# Designing a minibinder for CopZ

The target is the copper chaperone CopZ from Chloroflexota.

Target sequence: MMTKKRFQVQGMHCVGCAMTIDGALEDLPGVKSASANYARQIVDVEYDETRLTEAQIIAAVEQAGYKAAVSR

Starting binder: SRVIAELERDIAAFQARMRSLVAREEALRKDRSESSERARRARRTERRSRKLAKYTREAVEQGKPEEALKFFKKEAPIIVAEMEDIIANQ

In silico complex, binder last:
């Protein structure tokens, strides 16, 4: 079951930041796509809810060096 | 501006080069049994090339063409080299 969710990201200020976040998320099993927007400080993630949790997505962004939270 | 024009030419050349390398890698994969890891590397590298072009243009739109050019010049050769390595290690 694929879902698309938006996460707020702190510290994403450049092209390299956006590419790093996209790459970290797209490397996760169950992620179909990730699309950062550094002007808005968000990343939209399309993923399989049966394979991956919001907490795991947040953890992956944090391991890449940024802070993340679910956007409502 | 001259920087924006140079960057657009550089992006177009990069994208043309990447399309050629991706086509070669795809042809090699179809001609033989592929490992899932090699295919995954190739898909990841192709995706990174599209992201580089996308985010470089977005940085220009945000008024940061010099930052965009610097980052593009650094990253584009790395991405090309990654695909060349995938092809060479078939």
């Amino acid at each position: 079951m694929m879902t698309k969710k938006r996460f707020q990201v702190q510290g994403m200020h450049c092209v390299g930041c956006a590419m790093t976040i996209d790459g970290a998320l797209e490397d996760l099993p169950g992620v179909k796509s990730a699309s950062a927007n550094y002007a808005r400080q968000i990343v939209d993630v399309e993923y399989d809810e049966t394979r991956l949790t919001e907490a795991q997505i947040i953890a992956a962004v944090e391991q890449a060096g940024y802070k993340a939270a679910v956007s409502r | 501006s001259r920087v924006i024009a140079e960057l657009e030419r550089d992006i177009a050349a990069f994208q043309a080069r990447m399309r050629s390398l991706v086509a070669r890698e795809e042809a090699l994969r179809k001609d033989r049994s592929e490992s899932s890891e090699r295919a995954r590397r190739a898909r990841r590298t192709e995706r990174r090339s599209r992201k580089l072009a996308k985010y470089t243009r977005e940085a220009v739109e945000q008024g940061k063409p010099e930052e965009a050019l610097k980052f593009f010049k650094k990253e584009a050769p790395i991405i090309v080299a990654e695909m060349e390595d995938i092809i060479a290690n078939q």

Every structure and binding effect we discuss is computed, so however plausible it looks, it remains a prediction.

## Round 1

We begin with the binder replacements R48→A, in helix 2, and E67→K, in helix 3. R48 grazes the target's M19, while E67 brushes its H13, C14 and V15.

The calculation strongly disfavors the pair and finds no convincing placement for the binder. Such light contacts hardly explain that, and the starting design remains the current lead.

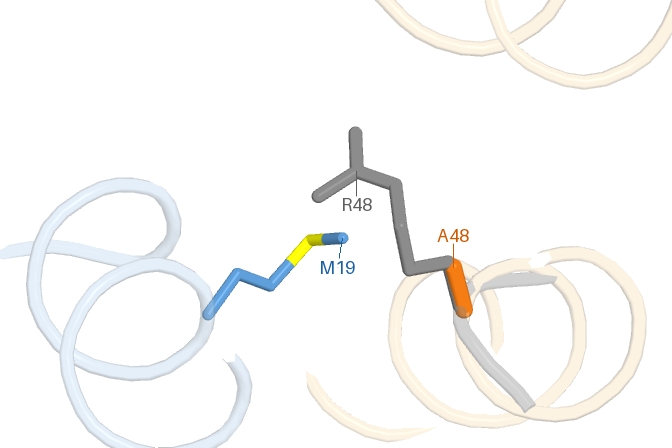
R48→A near target M19, with the variant laid onto the earlier pose (old side chain gray, new one orange, target residues blue). These views use one predicted model apiece and draw its polar contacts as dashes; a bond that most other predictions lack is treated as absent in the text.

## Round 2

Next come Y55→M and E67→Q. E67 makes only those glancing contacts, but Y55, in helix 2, rests against target V15, A18, M19, D22 and A36. It also hydrogen-bonds to D22 and the backbone of A36.

This variant is disfavored and has no reliable pose. Methionine lacks tyrosine's ring and hydroxyl, a plausible cause, though E67→Q may contribute.

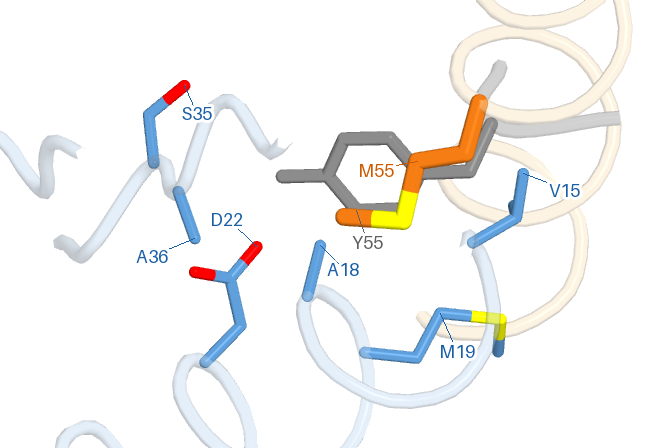
Y55→M among target V15, A18, M19, D22, S35 and A36.

## Round 3

Now we try I4→V in helix 1, which has no lasting target contact, and A59→F in helix 2. A59 makes only a backbone hydrogen bond to the target's Y38.

The calculation favors this design, and it becomes the current lead. V4 stays off the interface, while F59 lies against target C14, V15 and Y38. The ring probably covers nonpolar surface that alanine cannot reach.

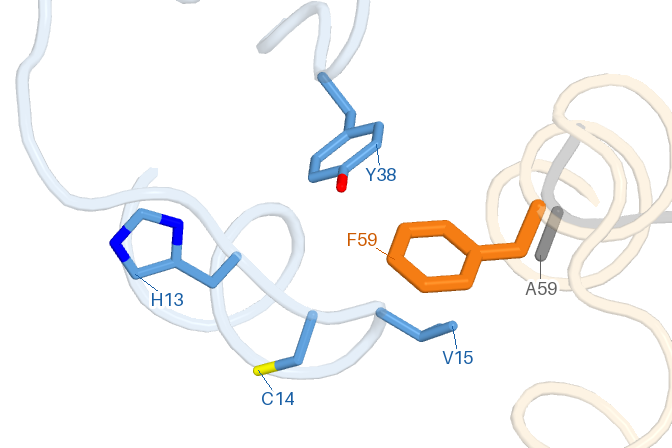
A59→F beside target H13, C14, V15 and Y38.

## Round 4

Here F59→V comes with R47→Y, also in helix 2. F59 has the contacts we just saw, and R47 leans on target E26 and forms a salt bridge with it.

The pair is heavily disfavored, with no dependable pose. Removing either the positive charge or the large ring could be responsible.

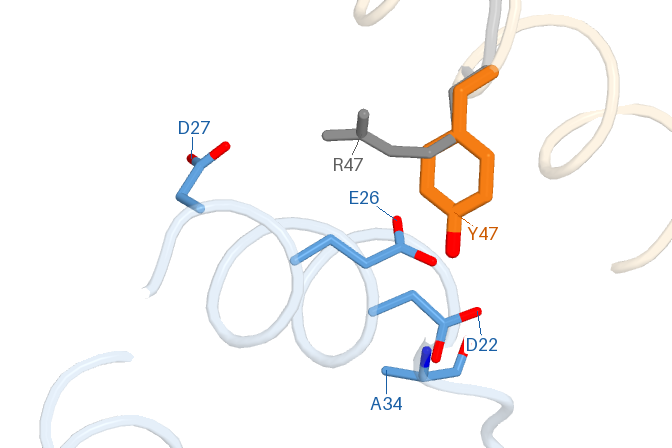
R47→Y near target D22, E26, D27 and A34, with the variant laid onto the earlier pose.

## Round 5

We turn to Y55→L and E67→F. In the current lead, E67 has no steady target contact, while Y55 sits against target A18, M19, D22 and A36 with its hydrogen bonds intact.

The calculation comes down hard against this variant and cannot place it with confidence. Leucine, like methionine, is nonpolar but cannot supply those bonds. Position 67 changes both times, however, so the tyrosine's role is an inference.

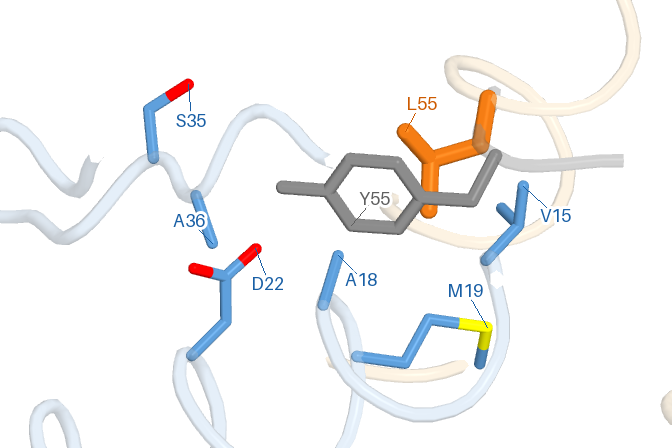
Y55→L among target V15, A18, M19, D22, S35 and A36.

## Round 6

What about R48→Y with E67→P? R48 just reaches the target's M19, and E67 holds no contact.

The combination is disfavored, and the binder docks differently. Y48 now meets target V15, A18, M19 and D22, hydrogen-bonding to D22 and the backbones of A18 and A36. That is largely Y55's old site, so the tyrosines may compete. P67 stays clear of the target, but proline could also disturb helix 3.

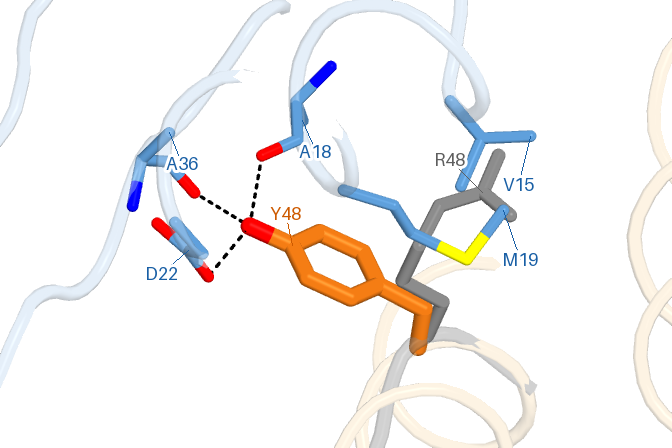
R48→Y with target V15, A18, M19, D22 and A36, the old binder laid onto the new pose.

## Round 7

Our next replacements, V60→A and Q62→L, lie late in helix 2. V60 does not engage the target, and Q62 rests on its Y38.

This pair is favored, giving us a new current lead. L62 touches both target Y38 and A39, while A60 makes no contact. Leucine plausibly suits that nonpolar patch better than an amide does, though we cannot separate the two replacements.

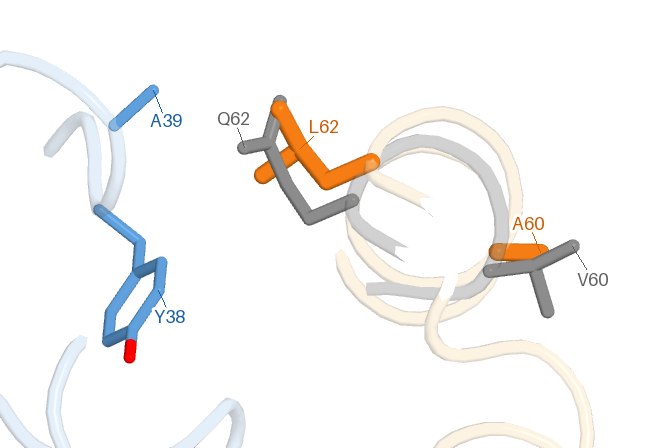
Q62→L and V60→A, with target Y38 and A39.

## Round 8

We pair F59→L with A81→K. F59 covers target C14, V15 and Y38, whereas A81, in helix 3, is off the interface.

The calculation disfavors the change. L59 keeps only Y38 and K81 finds no partner, although the binder's Y55 picks up target V15. Leucine seems too small to span the patch.

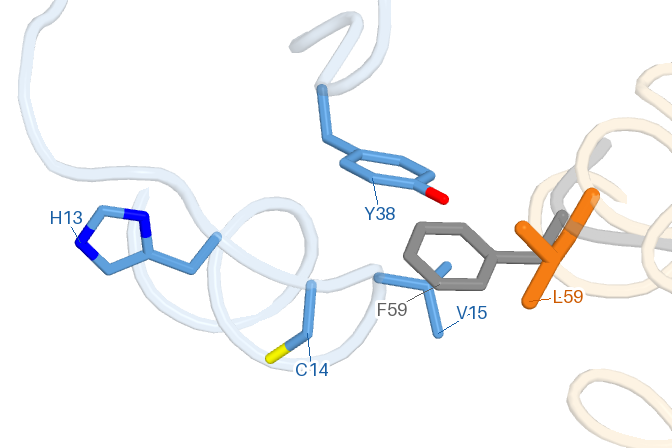
F59→L beside target H13, C14, V15 and Y38.

## Round 9

Now take R44→I and R48→A, both in helix 2. R44 forms a salt bridge with target D27, and R48 skims target M19.

The result is strongly disfavored, without a trustworthy pose. R48→A also appears in round 1, so that arginine may matter more than its contact suggests, perhaps by supplying positive charge near an acidic target helix.

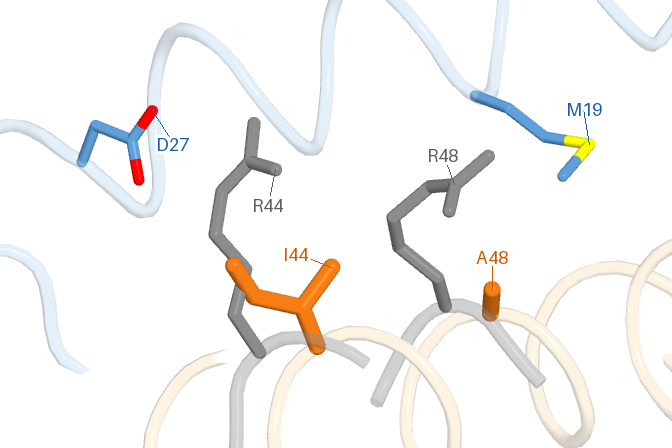
R48→A and R44→I, with target M19 and D27.

## Round 10

This round combines F59→V with F71→M. F59 lies on target C14, V15 and Y38, and F71, from helix 3, lies on V15, G16 and M19.

By the calculation, this is sharply disfavored, and no clear pose emerges. Both rings flank the target's V15, so losing them together probably leaves that surface poorly covered.

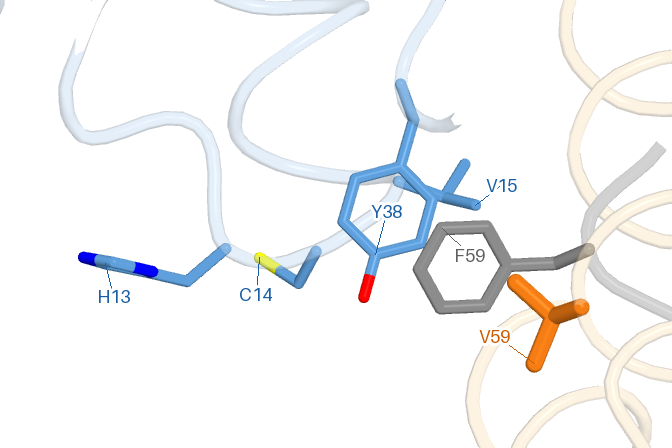
F59→V beside target H13, C14, V15 and Y38.

## Round 11

Consider L62→I and F71→V. L62 touches target Y38 and A39, and F71 spans V15, G16 and M19.

The calculation disfavors them by a wide margin. I62 retains only Y38 and V71 only V15, although the binder's Y55 and T56 now meet V15 too. Both new side chains branch close to the backbone, which likely limits their reach and suits a helix less well.

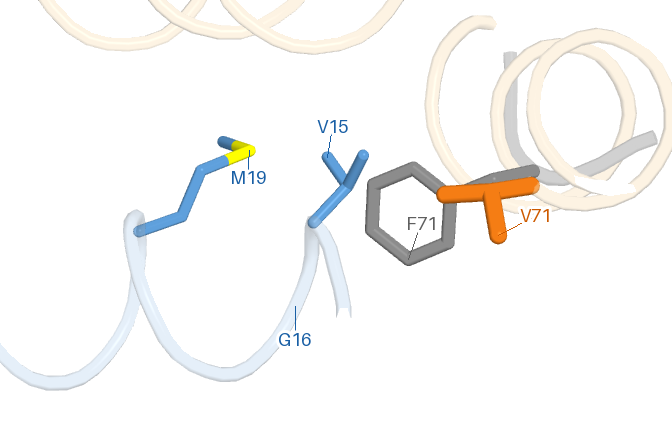
F71→V near target V15, G16 and M19.

## Round 12

Next we make A53→V and K64→Y. A53, in helix 2, has no target partner, while K64, in the following loop, hydrogen-bonds to target Y38.

The pair is favored and becomes the current lead. Neither new residue holds a target contact, and the hydrogen bond is gone, so the contacts do not explain the gain.

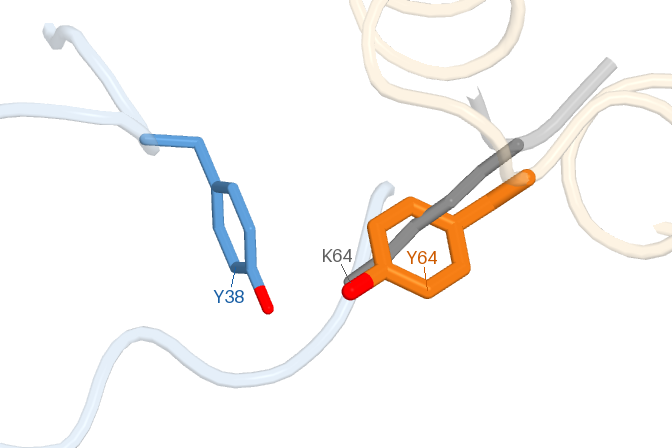
K64→Y near target Y38.

## Round 13

Here we change the binder's Q15→R, in helix 1, and its S35→E, in a loop. Neither original residue engages the target.

The calculation is essentially indifferent, so we keep the current lead. The new side chains also stay off the interface, which probably explains why their charges matter little.

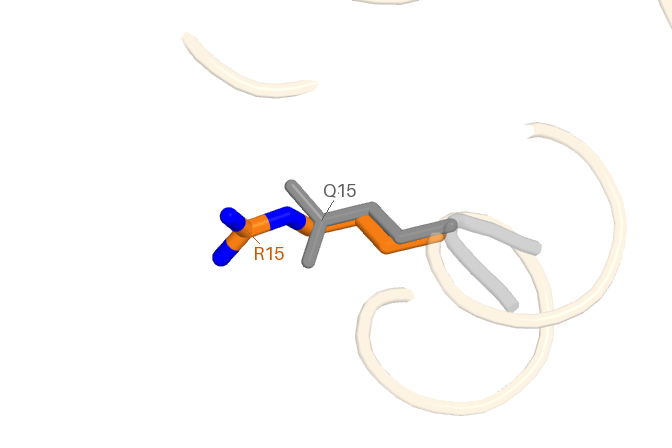
Q15→R, with no target residue close enough to draw.

## Round 14

We now try R38→L in the binder's helix 2, together with the reversal Y64→K. Neither R38 nor Y64 has a steady target contact.

This variant is neither favored nor disfavored, and we do not carry it forward. L38 makes no contact, while K64 regains its hydrogen bond to target Y38. That bond appears to count for little, hinting that A53→V matters in round 12, though R38→L clouds the comparison.

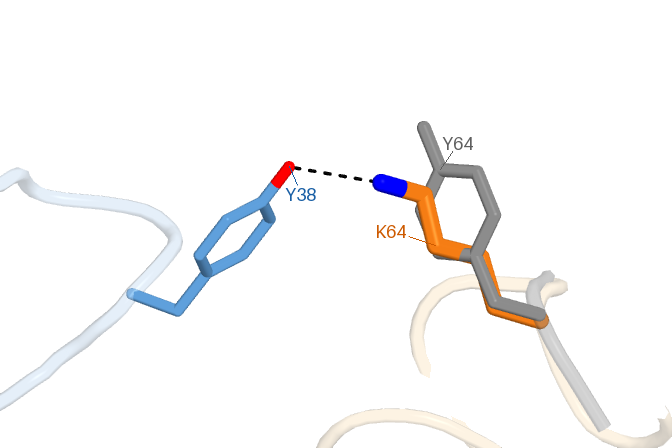
Y64→K near target Y38.

## Round 15

The replacements here are R47→Y and F59→W. R47 pairs with target E26, and F59 covers target C14, V15 and Y38.

They are strongly disfavored. W59 keeps the same partners, and Y47 still touches E26 but without a salt bridge. The binder's K51 also loses contact with target M19. The missing charge fits round 4 as well, but tryptophan's bulk could share the blame.

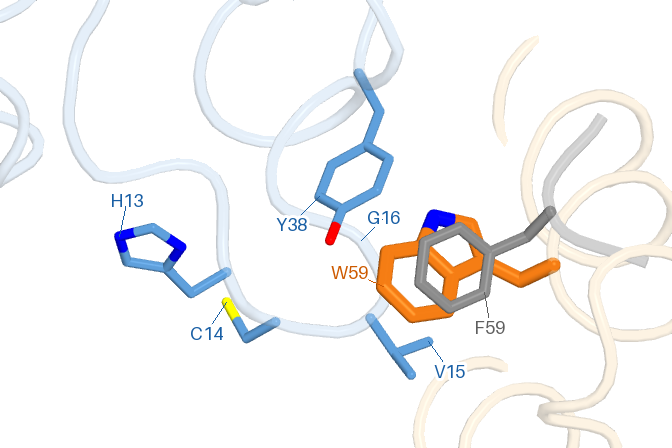
F59→W beside target H13, C14, V15, G16 and Y38.

## Round 16

Now R44→K accompanies F59→L. R44 bridges to target D27, and F59 again rests on target C14, V15 and Y38.

The calculation weighs heavily against this design. K44 preserves the salt bridge, but L59 loses C14. Elsewhere, the binder's L62 lets go of target A39 as Y55 gains V15. With round 8, this suggests leucine fills position 59 poorly, though lysine may add to the cost.

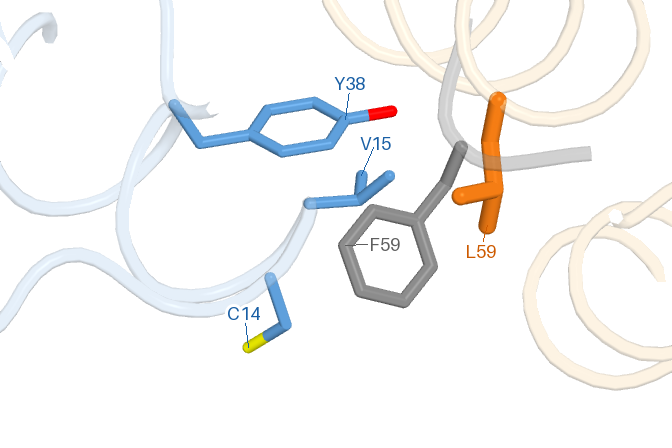
F59→L beside target C14, V15 and Y38.

## Round 17

We test R38→L with R44→M. The binder's R38 has no target partner, and R44 holds its salt bridge to target D27.

This pair is favored, and we adopt it as the current lead. Neither new residue contacts the target, yet the interface shifts. The binder's Y55 gains target Y38, E58 hydrogen-bonds to that residue's backbone, and F59 reaches H13. Meanwhile R47 keeps only its salt bridge to E26, and F71 leaves M19.

Releasing D27 may let the binder settle toward Y38. R38→L brings no evident gain in round 14, which points to R44→M without proving it.

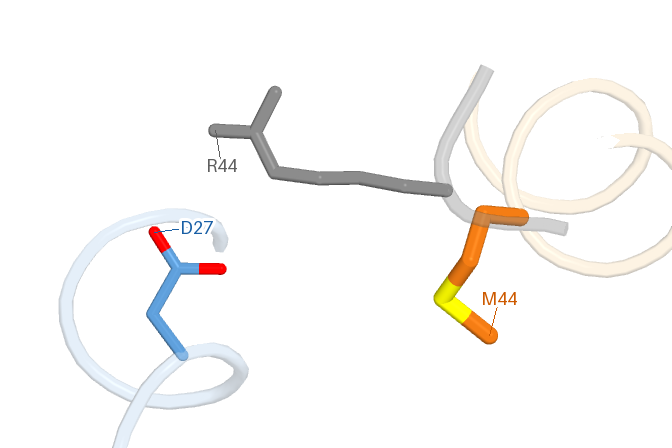
R44→M near target D27.

## Round 18

We come to K51→L and Y55→E. K51, in helix 2, lies along target M19 and D22, forms salt bridges with D22 and E26, and hydrogen-bonds to the backbone of A34. Y55 touches target A18, M19, D22, A36 and Y38, still hydrogen-bonding to D22 and A36.

The calculation strongly disfavors the pair and yields no credible pose. We have removed a positive charge and added a negative one beside an acidic patch, so repulsion is a likely contributor.

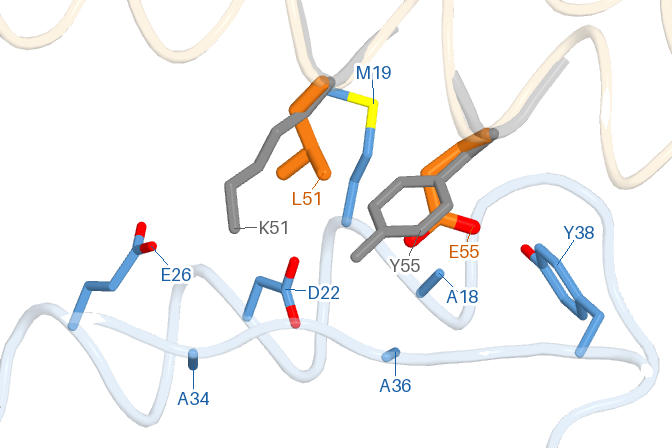
Y55→E and K51→L with target A18, M19, D22, E26, A34, A36 and Y38, the variant laid onto the earlier pose.

## What CopZ wants from a binder

The best design comes from round 17 and carries I4→V, R38→L, R44→M, A53→V, A59→F, V60→A, Q62→L and K64→Y. The calculation favors it greatly over the start and models its interface with confidence.

Final binder: SRVVAELERDIAAFQARMRSLVAREEALRKDRSESSELARRARMTERRSRKLVKYTREFAELGYPEEALKFFKKEAPIIVAEMEDIIANQ

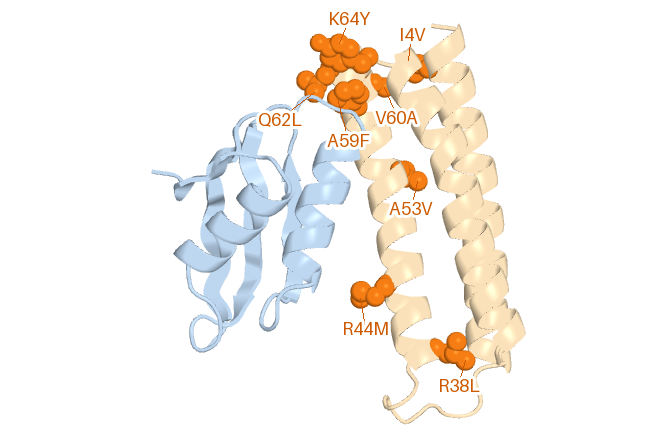
The final complex, with the target pale blue, the binder pale orange and the side chains that differ from the start as orange spheres.

The predictions favor a tyrosine at binder position 55, with its ring against target A18 and M19 and its hydroxyl available to D22 and the backbone of A36. They favor positive side chains at 47 and 51, facing the target's E26 and D22. Alongside, the binder's L52 rests on M19, K54 hydrogen-bonds to S35, and E58 to the backbone of Y38.

Around the target's H13 to G16 and its Y38 and A39, they favor nonpolar side chains with enough reach: phenylalanine at 59 and 71, and leucine at 62. The salt bridge from position 44 and the hydrogen bond from 64 appear dispensable.

Because replacements come in pairs, the cautions are inferences. The predictions argue against shrinking those phenylalanines, branching close to the backbone at the nonpolar patch, replacing Y55, or removing positive charge opposite D22 and E26. They also favor leaving R48 and E67 alone, however slight their contacts look.